The target was an ImmA/IrrE family metallo-endopeptidase from Peptoniphilus: MQREEIIKLANKTFKKFNTVDPFKIASDIDCKVIYRDMPKKIRGYTLKNFRINIVYLNENLDDNELRNTLLHELGHIFCKHDENRIFTSLKTRFVTAKLENEADLFSVAMLLNTLDKEDLEKYTSRQLSYMLGIEESKLDLYFF

The starting design was a 64-residue minibinder: NERARRLRRILRFLRGVLEWLGHMLENLADQGYEKRYQRTKRRYDRTLRIFRVVKVAYREARRQ

Co-folded model of the target and the binder:
Amino acid sequence: MQREEIIKLANKTFKKFNTVDPFKIASDIDCKVIYRDMPKKIRGYTLKNFRINIVYLNENLDDNELRNTLLHELGHIFCKHDENRIFTSLKTRFVTAKLENEADLFSVAMLLNTLDKEDLEKYTSRQLSYMLGIEESKLDLYFF
Amino acid sequence: NERARRLRRILRFLRGVLEWLGHMLENLADQGYEKRYQRTKRRYDRTLRIFRVVKVAYREARRQ
């Protein structure tokens, strides 16, 4: 997907669910959220079984990281990425980097719906990172 | 008034945090993650206390 298409999708999703809260959105779309122990480098993944999405989150993450990982995984679902994504990521990292950036861009674009235009013009990237609870490096996907 | 506008923005931010922490707590409780539930609950309760203080300040600023 093009960058602008992902941003439009995030804005449409926000309008549809009237929230950026990924736990609420997951519940609304009948997406199961399950916590499992995982290797440190894996934050979460999504499987699709018989029309139901299941998101597995690494139980060792902190609260903000769990929220952000769930929103990232919803990005894969709404962008209609391949449900075999975890297998692809482990085998062909270069090929999946684009899809990961798309999911991260979706996440940032979603969270920015909590801010009005004045907030975006007023605050630095570091301040926005703190306010949104997301890594500053991910904001660069939106602004650059 | 500028102070009231600033406080309203802070309340909106805190309400958002309470929302997603609240839904997360429900999910954790359903799966029996007791230790993590308690840690997240403490953060929720601290955030709620701050929200209430800021809400009082907002009401006072709005009267000016």

The site combined exposed nonpolar target residues (Phe23, Tyr35, Leu66, Met131) with acidic ones (Asp21, Asp63, Asp119). The binder met it with two helices and their connecting loop. All structures and binding effects reported here were computed, not measured. Each candidate was made from, and compared with, the best design so far, called the parent sequence.

Candidate 1 carried His23Ser in the binder's first helix, where histidine had hydrogen-bonded to target Asp21 and rested against target Phe23 and Lys24. Computed binding went up, and this became the parent sequence. Serine kept the Asp21 bond and the Phe23 contact but left Lys24, suggesting that a small hydroxyl side chain served the carboxylate without needing the ring's bulk.

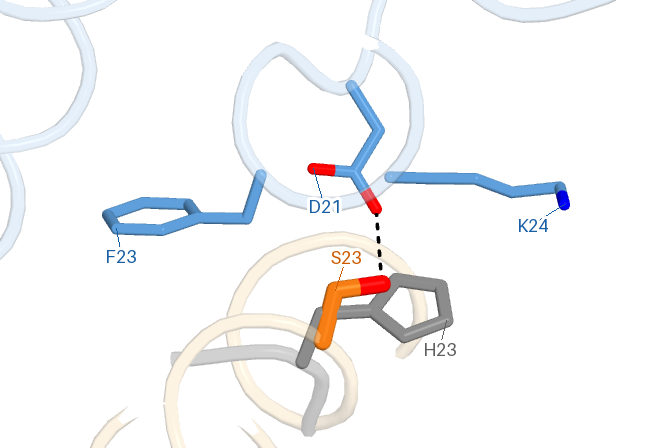
His23Ser beside target Asp21, Phe23 and Lys24, with the old side chain gray, the new one orange and target residues blue. In every panel, a dashed line is a polar contact in that particular model; a bond that most other predictions lack is treated as absent in the text.

Candidate 2 combined Arg12Ser + Leu28Arg. Arg12 had formed salt bridges with target Asp116 and Asp119, and Leu28 had lain against target Tyr35. The calculation strongly disfavored the pair and could not place the binder reliably. Either the lost charge pairing or the charge introduced at a nonpolar contact could have been responsible.

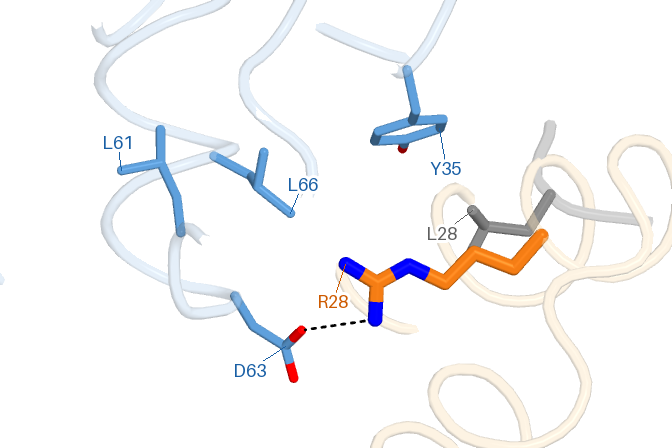
Leu28Arg with target Tyr35, Leu61, Asp63 and Leu66.

Arg9Ala + Arg12Lys, in candidate 3, altered both arginines that paired with target Asp119; Arg9 also lay near the like-charged target Lys122. The change was predicted to be harmless but brought no gain, so it was not kept. Ala9 grazed target Tyr123, while Lys12 bridged to Asp116 and hydrogen-bonded to the Thr114 backbone. Relief of repulsion may have offset the lost Asp119 pairing.

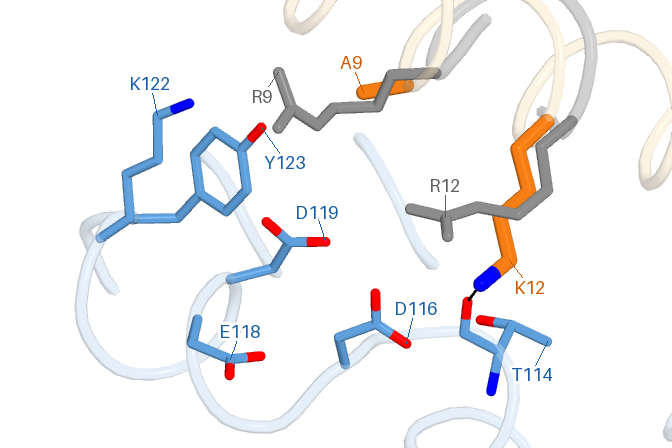
Arg9Ala + Arg12Lys near target Thr114, Asp116, Asp119, Lys122 and Tyr123.

Candidate 4 introduced Asn27Gln + Arg43Asn. Asn27 had hydrogen-bonded to target Tyr35, and Arg43, in the second helix, had engaged target Asp63 and Asn64. This candidate was expected to be a stronger binder and became the parent sequence. The longer Gln27 reached target Phe23, touching it and hydrogen-bonding to its backbone, while Asn43 hydrogen-bonded to Asp63. Binder Trp20 and Met24 also gained contact with Phe23 and Tyr35, respectively. Better seating on these rings may explain the gain, although neither substitution was tested alone.

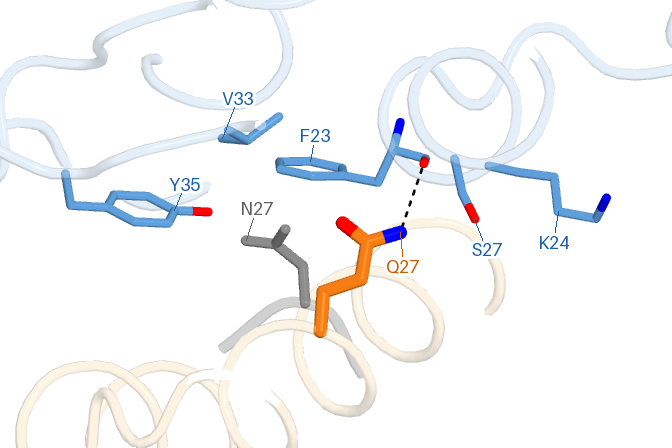
Asn27Gln with target Phe23, Val33 and Tyr35.

In candidate 5, Trp20Ile replaced a first-helix side chain that spanned target Asp21, Phe23, Asp63, Asn64 and Arg67. Computed binding went down sharply. Isoleucine still met Asp21, Phe23 and Arg67 but no longer reached Asp63 or Asn64. The position apparently needed the breadth of the indole ring, beyond simple hydrophobicity.

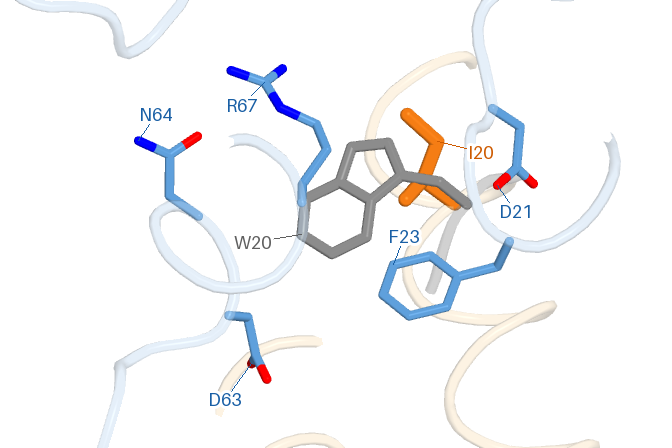
Trp20Ile among target Asp21, Phe23, Asp63, Asn64 and Arg67.

Candidate 6 carried Glu2Asp + Arg9Asn + Glu19Tyr + Tyr33Val. Glu2 and Arg9 had paired with target Lys122 and Asp119, respectively, and Glu19 had brushed Asp21. Tyr33, in the binder's loop, had packed against target Tyr35 and hydrogen-bonded to its backbone. The set was computed to be unfavorable. Asp2 made no lasting contact and Val33 only skimmed Tyr35. These losses may have outweighed a new hydrogen bond from Asn9 to target Tyr123 and the packing of Tyr19 against Asp21.

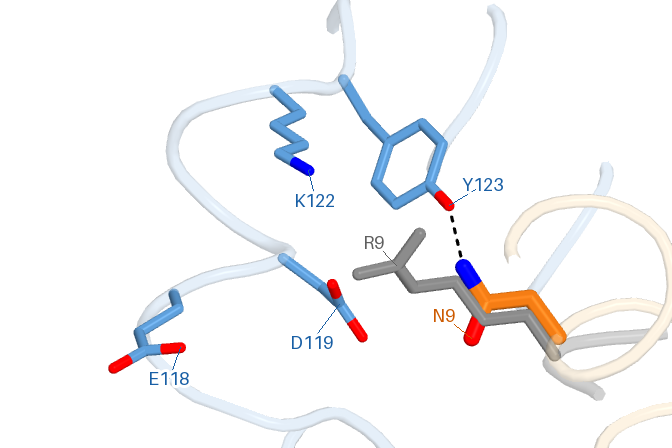
Arg9Asn near target Asp119, Lys122 and Tyr123.

Thr40Arg, in candidate 7, changed a second-helix residue that sat against target Asp63 and hydrogen-bonded to it. The substitution was predicted to be very harmful, and no dependable binding mode emerged. Although arginine complemented the acidic surroundings in charge, it was probably too long for this close contact.

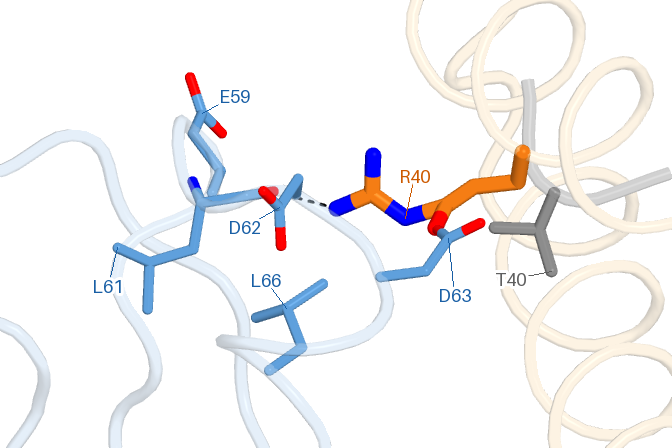
Thr40Arg with target Glu59, Asp62, Asp63 and Leu66.

Candidate 8 carried Arg12Lys alone. In the current parent sequence, Arg12 only lightly contacted target Thr114, Asp116 and Asp119. Computed binding was essentially unchanged, and arginine was retained. Lysine hydrogen-bonded to the Thr114 backbone, and either cation seemed to suit this acidic patch.

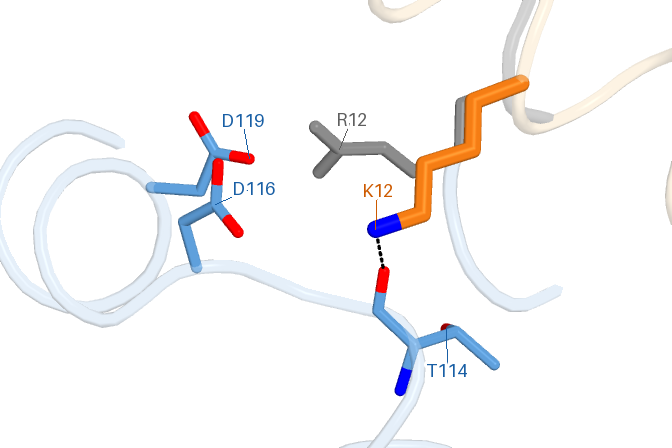
Arg12Lys beside target Thr114, Asp116 and Asp119.

Candidate 9 paired Glu2Gly + Leu28Trp, altering the salt bridge to target Lys122 and the leucine against target Tyr35. It was expected to be a much weaker binder. Gly2 had no stable partner. Trp28 reached both Tyr35 and Leu66, but binder Met24 left Tyr35, Trp20 left target Phe23, and Gln27 lost its backbone hydrogen bond. The large ring may have displaced its neighbors, though glycine could also have destabilized the helix.

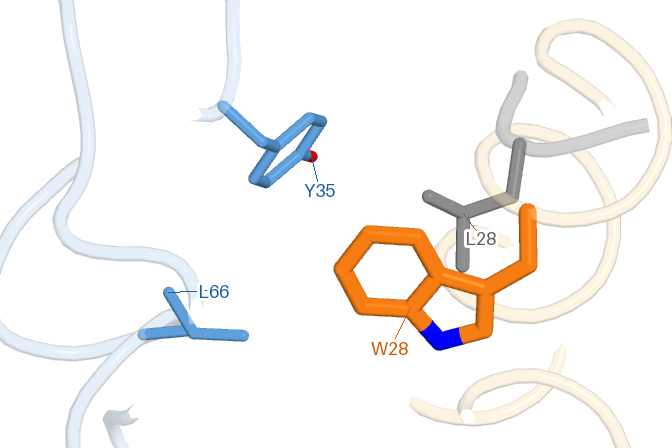
Leu28Trp against target Tyr35 and Leu66.

Trp20Gln + Tyr33Lys, in candidate 10, replaced the indole between target Asp21 and Asp63 and the loop tyrosine on target Tyr35. Computed binding fell steeply, and the binder's placement became uncertain. Flexible polar side chains presumably could not supply the packing of the aromatic rings, but their separate effects were unresolved.

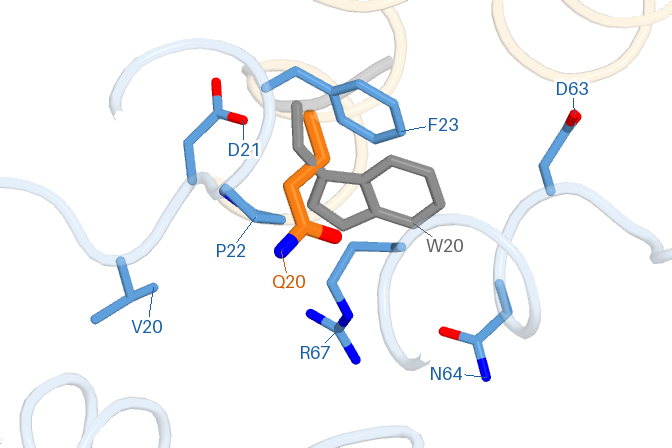
Trp20Gln, laid onto the parent sequence's pose, with target Asp21, Phe23, Asp63 and Arg67.

Candidate 11 changed the same two aromatic contacts with Trp20Thr + Tyr33Lys. It was disfavored by the calculation. Thr20 touched only target Phe23 and Arg67. Lys33 lay along target Tyr35 and formed a salt bridge with Glu59, but lacked the backbone hydrogen bond. The new charge pair apparently did not make up for these losses.

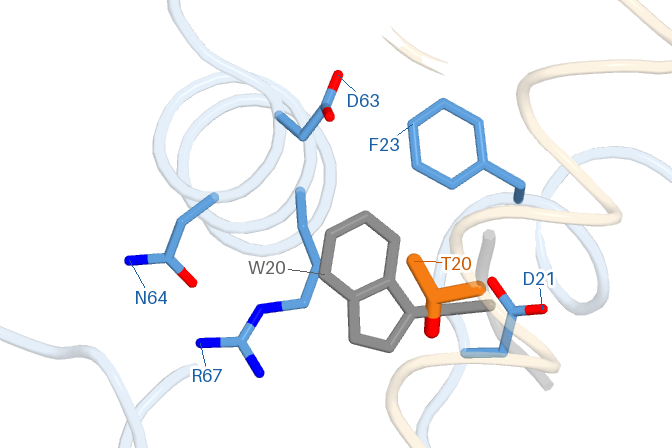
Trp20Thr among target Asp21, Phe23, Asp63, Asn64 and Arg67.

Candidate 12 isolated Tyr33Lys, at the residue that packed and hydrogen-bonded against target Tyr35. The substitution was computed to be highly unfavorable, leaving no well-defined complex. Tyrosine therefore seemed important for holding the loop against the target strand. The contacts did not explain why the predicted penalty was milder when Trp20Thr was also present.

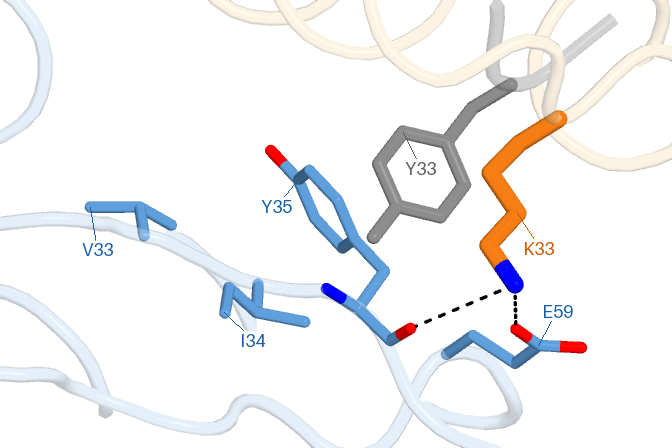
Tyr33Lys beside target Val33, Ile34, Tyr35 and Glu59.

Candidate 13 combined Leu28Phe + Arg39Met. Leu28 had rested on target Tyr35, while Arg39, in the second helix, had skirted target Glu59, Leu61 and Asp63. The pair was predicted to be markedly harmful. Phe28 stayed on Tyr35, and Met39 found no consistent partner. Binder Trp20, Met24 and Gln27 lost the same contacts as in candidate 9, which pointed to crowding by an aromatic residue at position 28. Removing a cation near acidic residues may also have contributed.

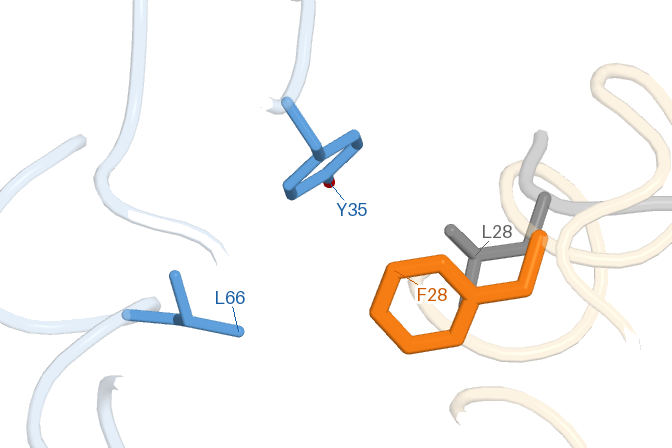
Leu28Phe against target Tyr35 and Leu66.

Candidate 14 carried Arg5Glu + Arg6Ala + Arg9Ala + Phe13Val, early in the first helix. Arg5 and Arg6 had no steady target partners. Arg9 had bridged to target Asp119 and touched Tyr123 while lying near Lys122, and Phe13 had packed against target Met131. The calculation favored this set, which became the parent sequence. Glu5 took over the Lys122 salt bridge from binder Glu2, Ala9 packed against Tyr123, Ala6 grazed it, and Val13 remained on Met131. Better charge matching near Lys122 was a plausible cause, but no single substitution could be credited.

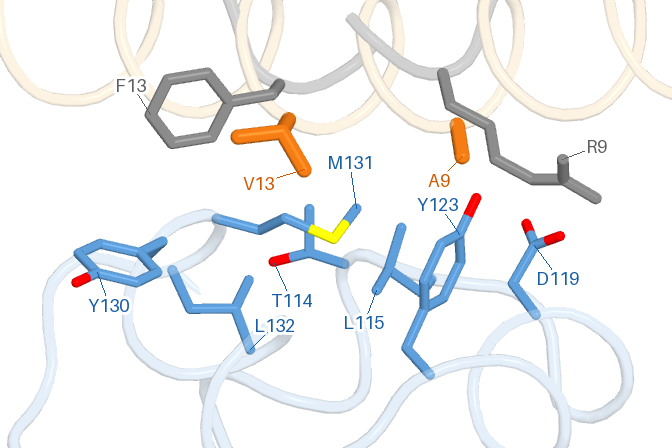
Arg9Ala + Phe13Val near target Asp119, Tyr123 and Met131.

Candidate 15 introduced Trp20Lys + Ser23Asp + Met24Ile + Tyr33Glu. Trp20 had stretched from target Asp21 to Arg67, Ser23 had hydrogen-bonded to Asp21, Met24 had touched target Phe23, Tyr35 and Leu66, and Tyr33 had held Tyr35. Computed binding dropped greatly, with no trustworthy arrangement of the complex. Both aromatic contacts were gone, and the new aspartate probably faced repulsion from Asp21.

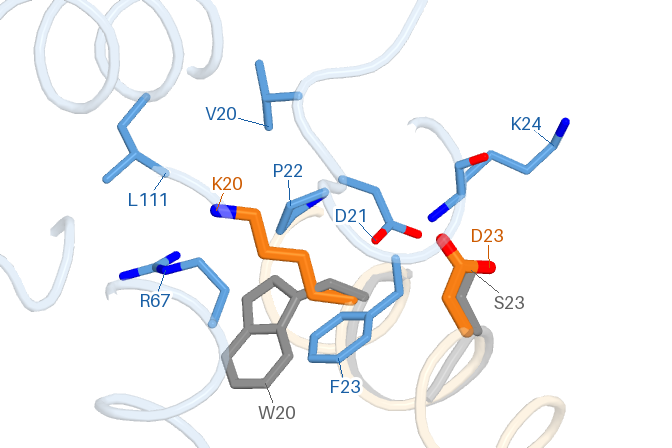
Trp20Lys + Ser23Asp, laid onto the parent sequence's pose, with target Asp21, Phe23, Lys24 and Arg67.

Candidate 16 carried Glu5Met + Arg12Leu + Ser23Asn + Tyr33Glu. The original residues had engaged, in order, target Lys122, the Asp116 and Asp119 pair, Asp21, and Tyr35. It was expected to be a far weaker binder and could not be positioned with certainty. Losing Tyr33 might have sufficed, given candidate 12, but the charges that formed salt bridges at positions 5 and 12 were removed too.

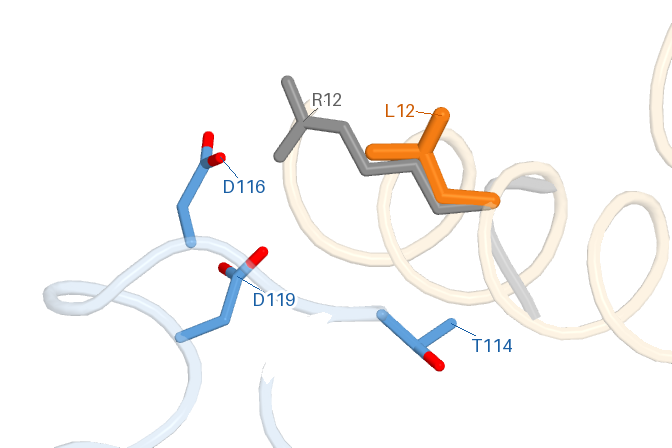
Arg12Leu, laid onto the parent sequence's pose, with target Thr114, Asp116 and Asp119.

The best design was candidate 14, which carried Arg5Glu + Arg6Ala + Arg9Ala + Phe13Val + His23Ser + Asn27Gln + Arg43Asn relative to the start. It was predicted to bind far better than the starting design, through a confidently modelled interface: NERAEALRAILRVLRGVLEWLGSMLEQLADQGYEKRYQRTKRNYDRTLRIFRVVKVAYREARRQ

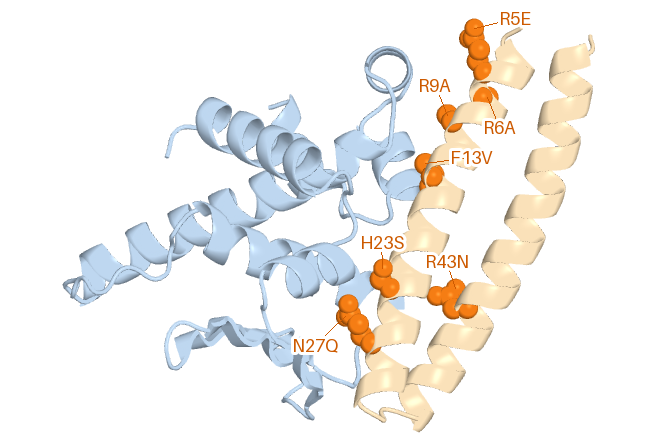
The whole final complex, with the target pale blue, the binder pale orange and side chains that differ from the start as orange spheres.

Overall, the predictions favored a binder with a broad aromatic side chain, Trp20, spanning target Asp21, Phe23, Asp63, Asn64 and Arg67, and with Tyr33 on target Tyr35. Between these, they favored flexible or moderately sized nonpolar residues, Met24 and Leu28, although neither was varied alone. Compact hydrogen-bonding residues suited the target's central aspartates: Ser23 for Asp21, and Thr40 and Asn43 for Asp63, which also paired with binder Arg36. Binder Gln27 reached the backbone of target Phe23. At the periphery, the favored design placed Glu5 by target Lys122, Ala9 and Val13 on Tyr123 and Met131, and a cation at position 12 by Asp116 and Asp119. The calculations argued against replacing Trp20 or Tyr33 with smaller or charged residues, against arginine at position 40 and, less conclusively, against aromatic or charged residues at position 28.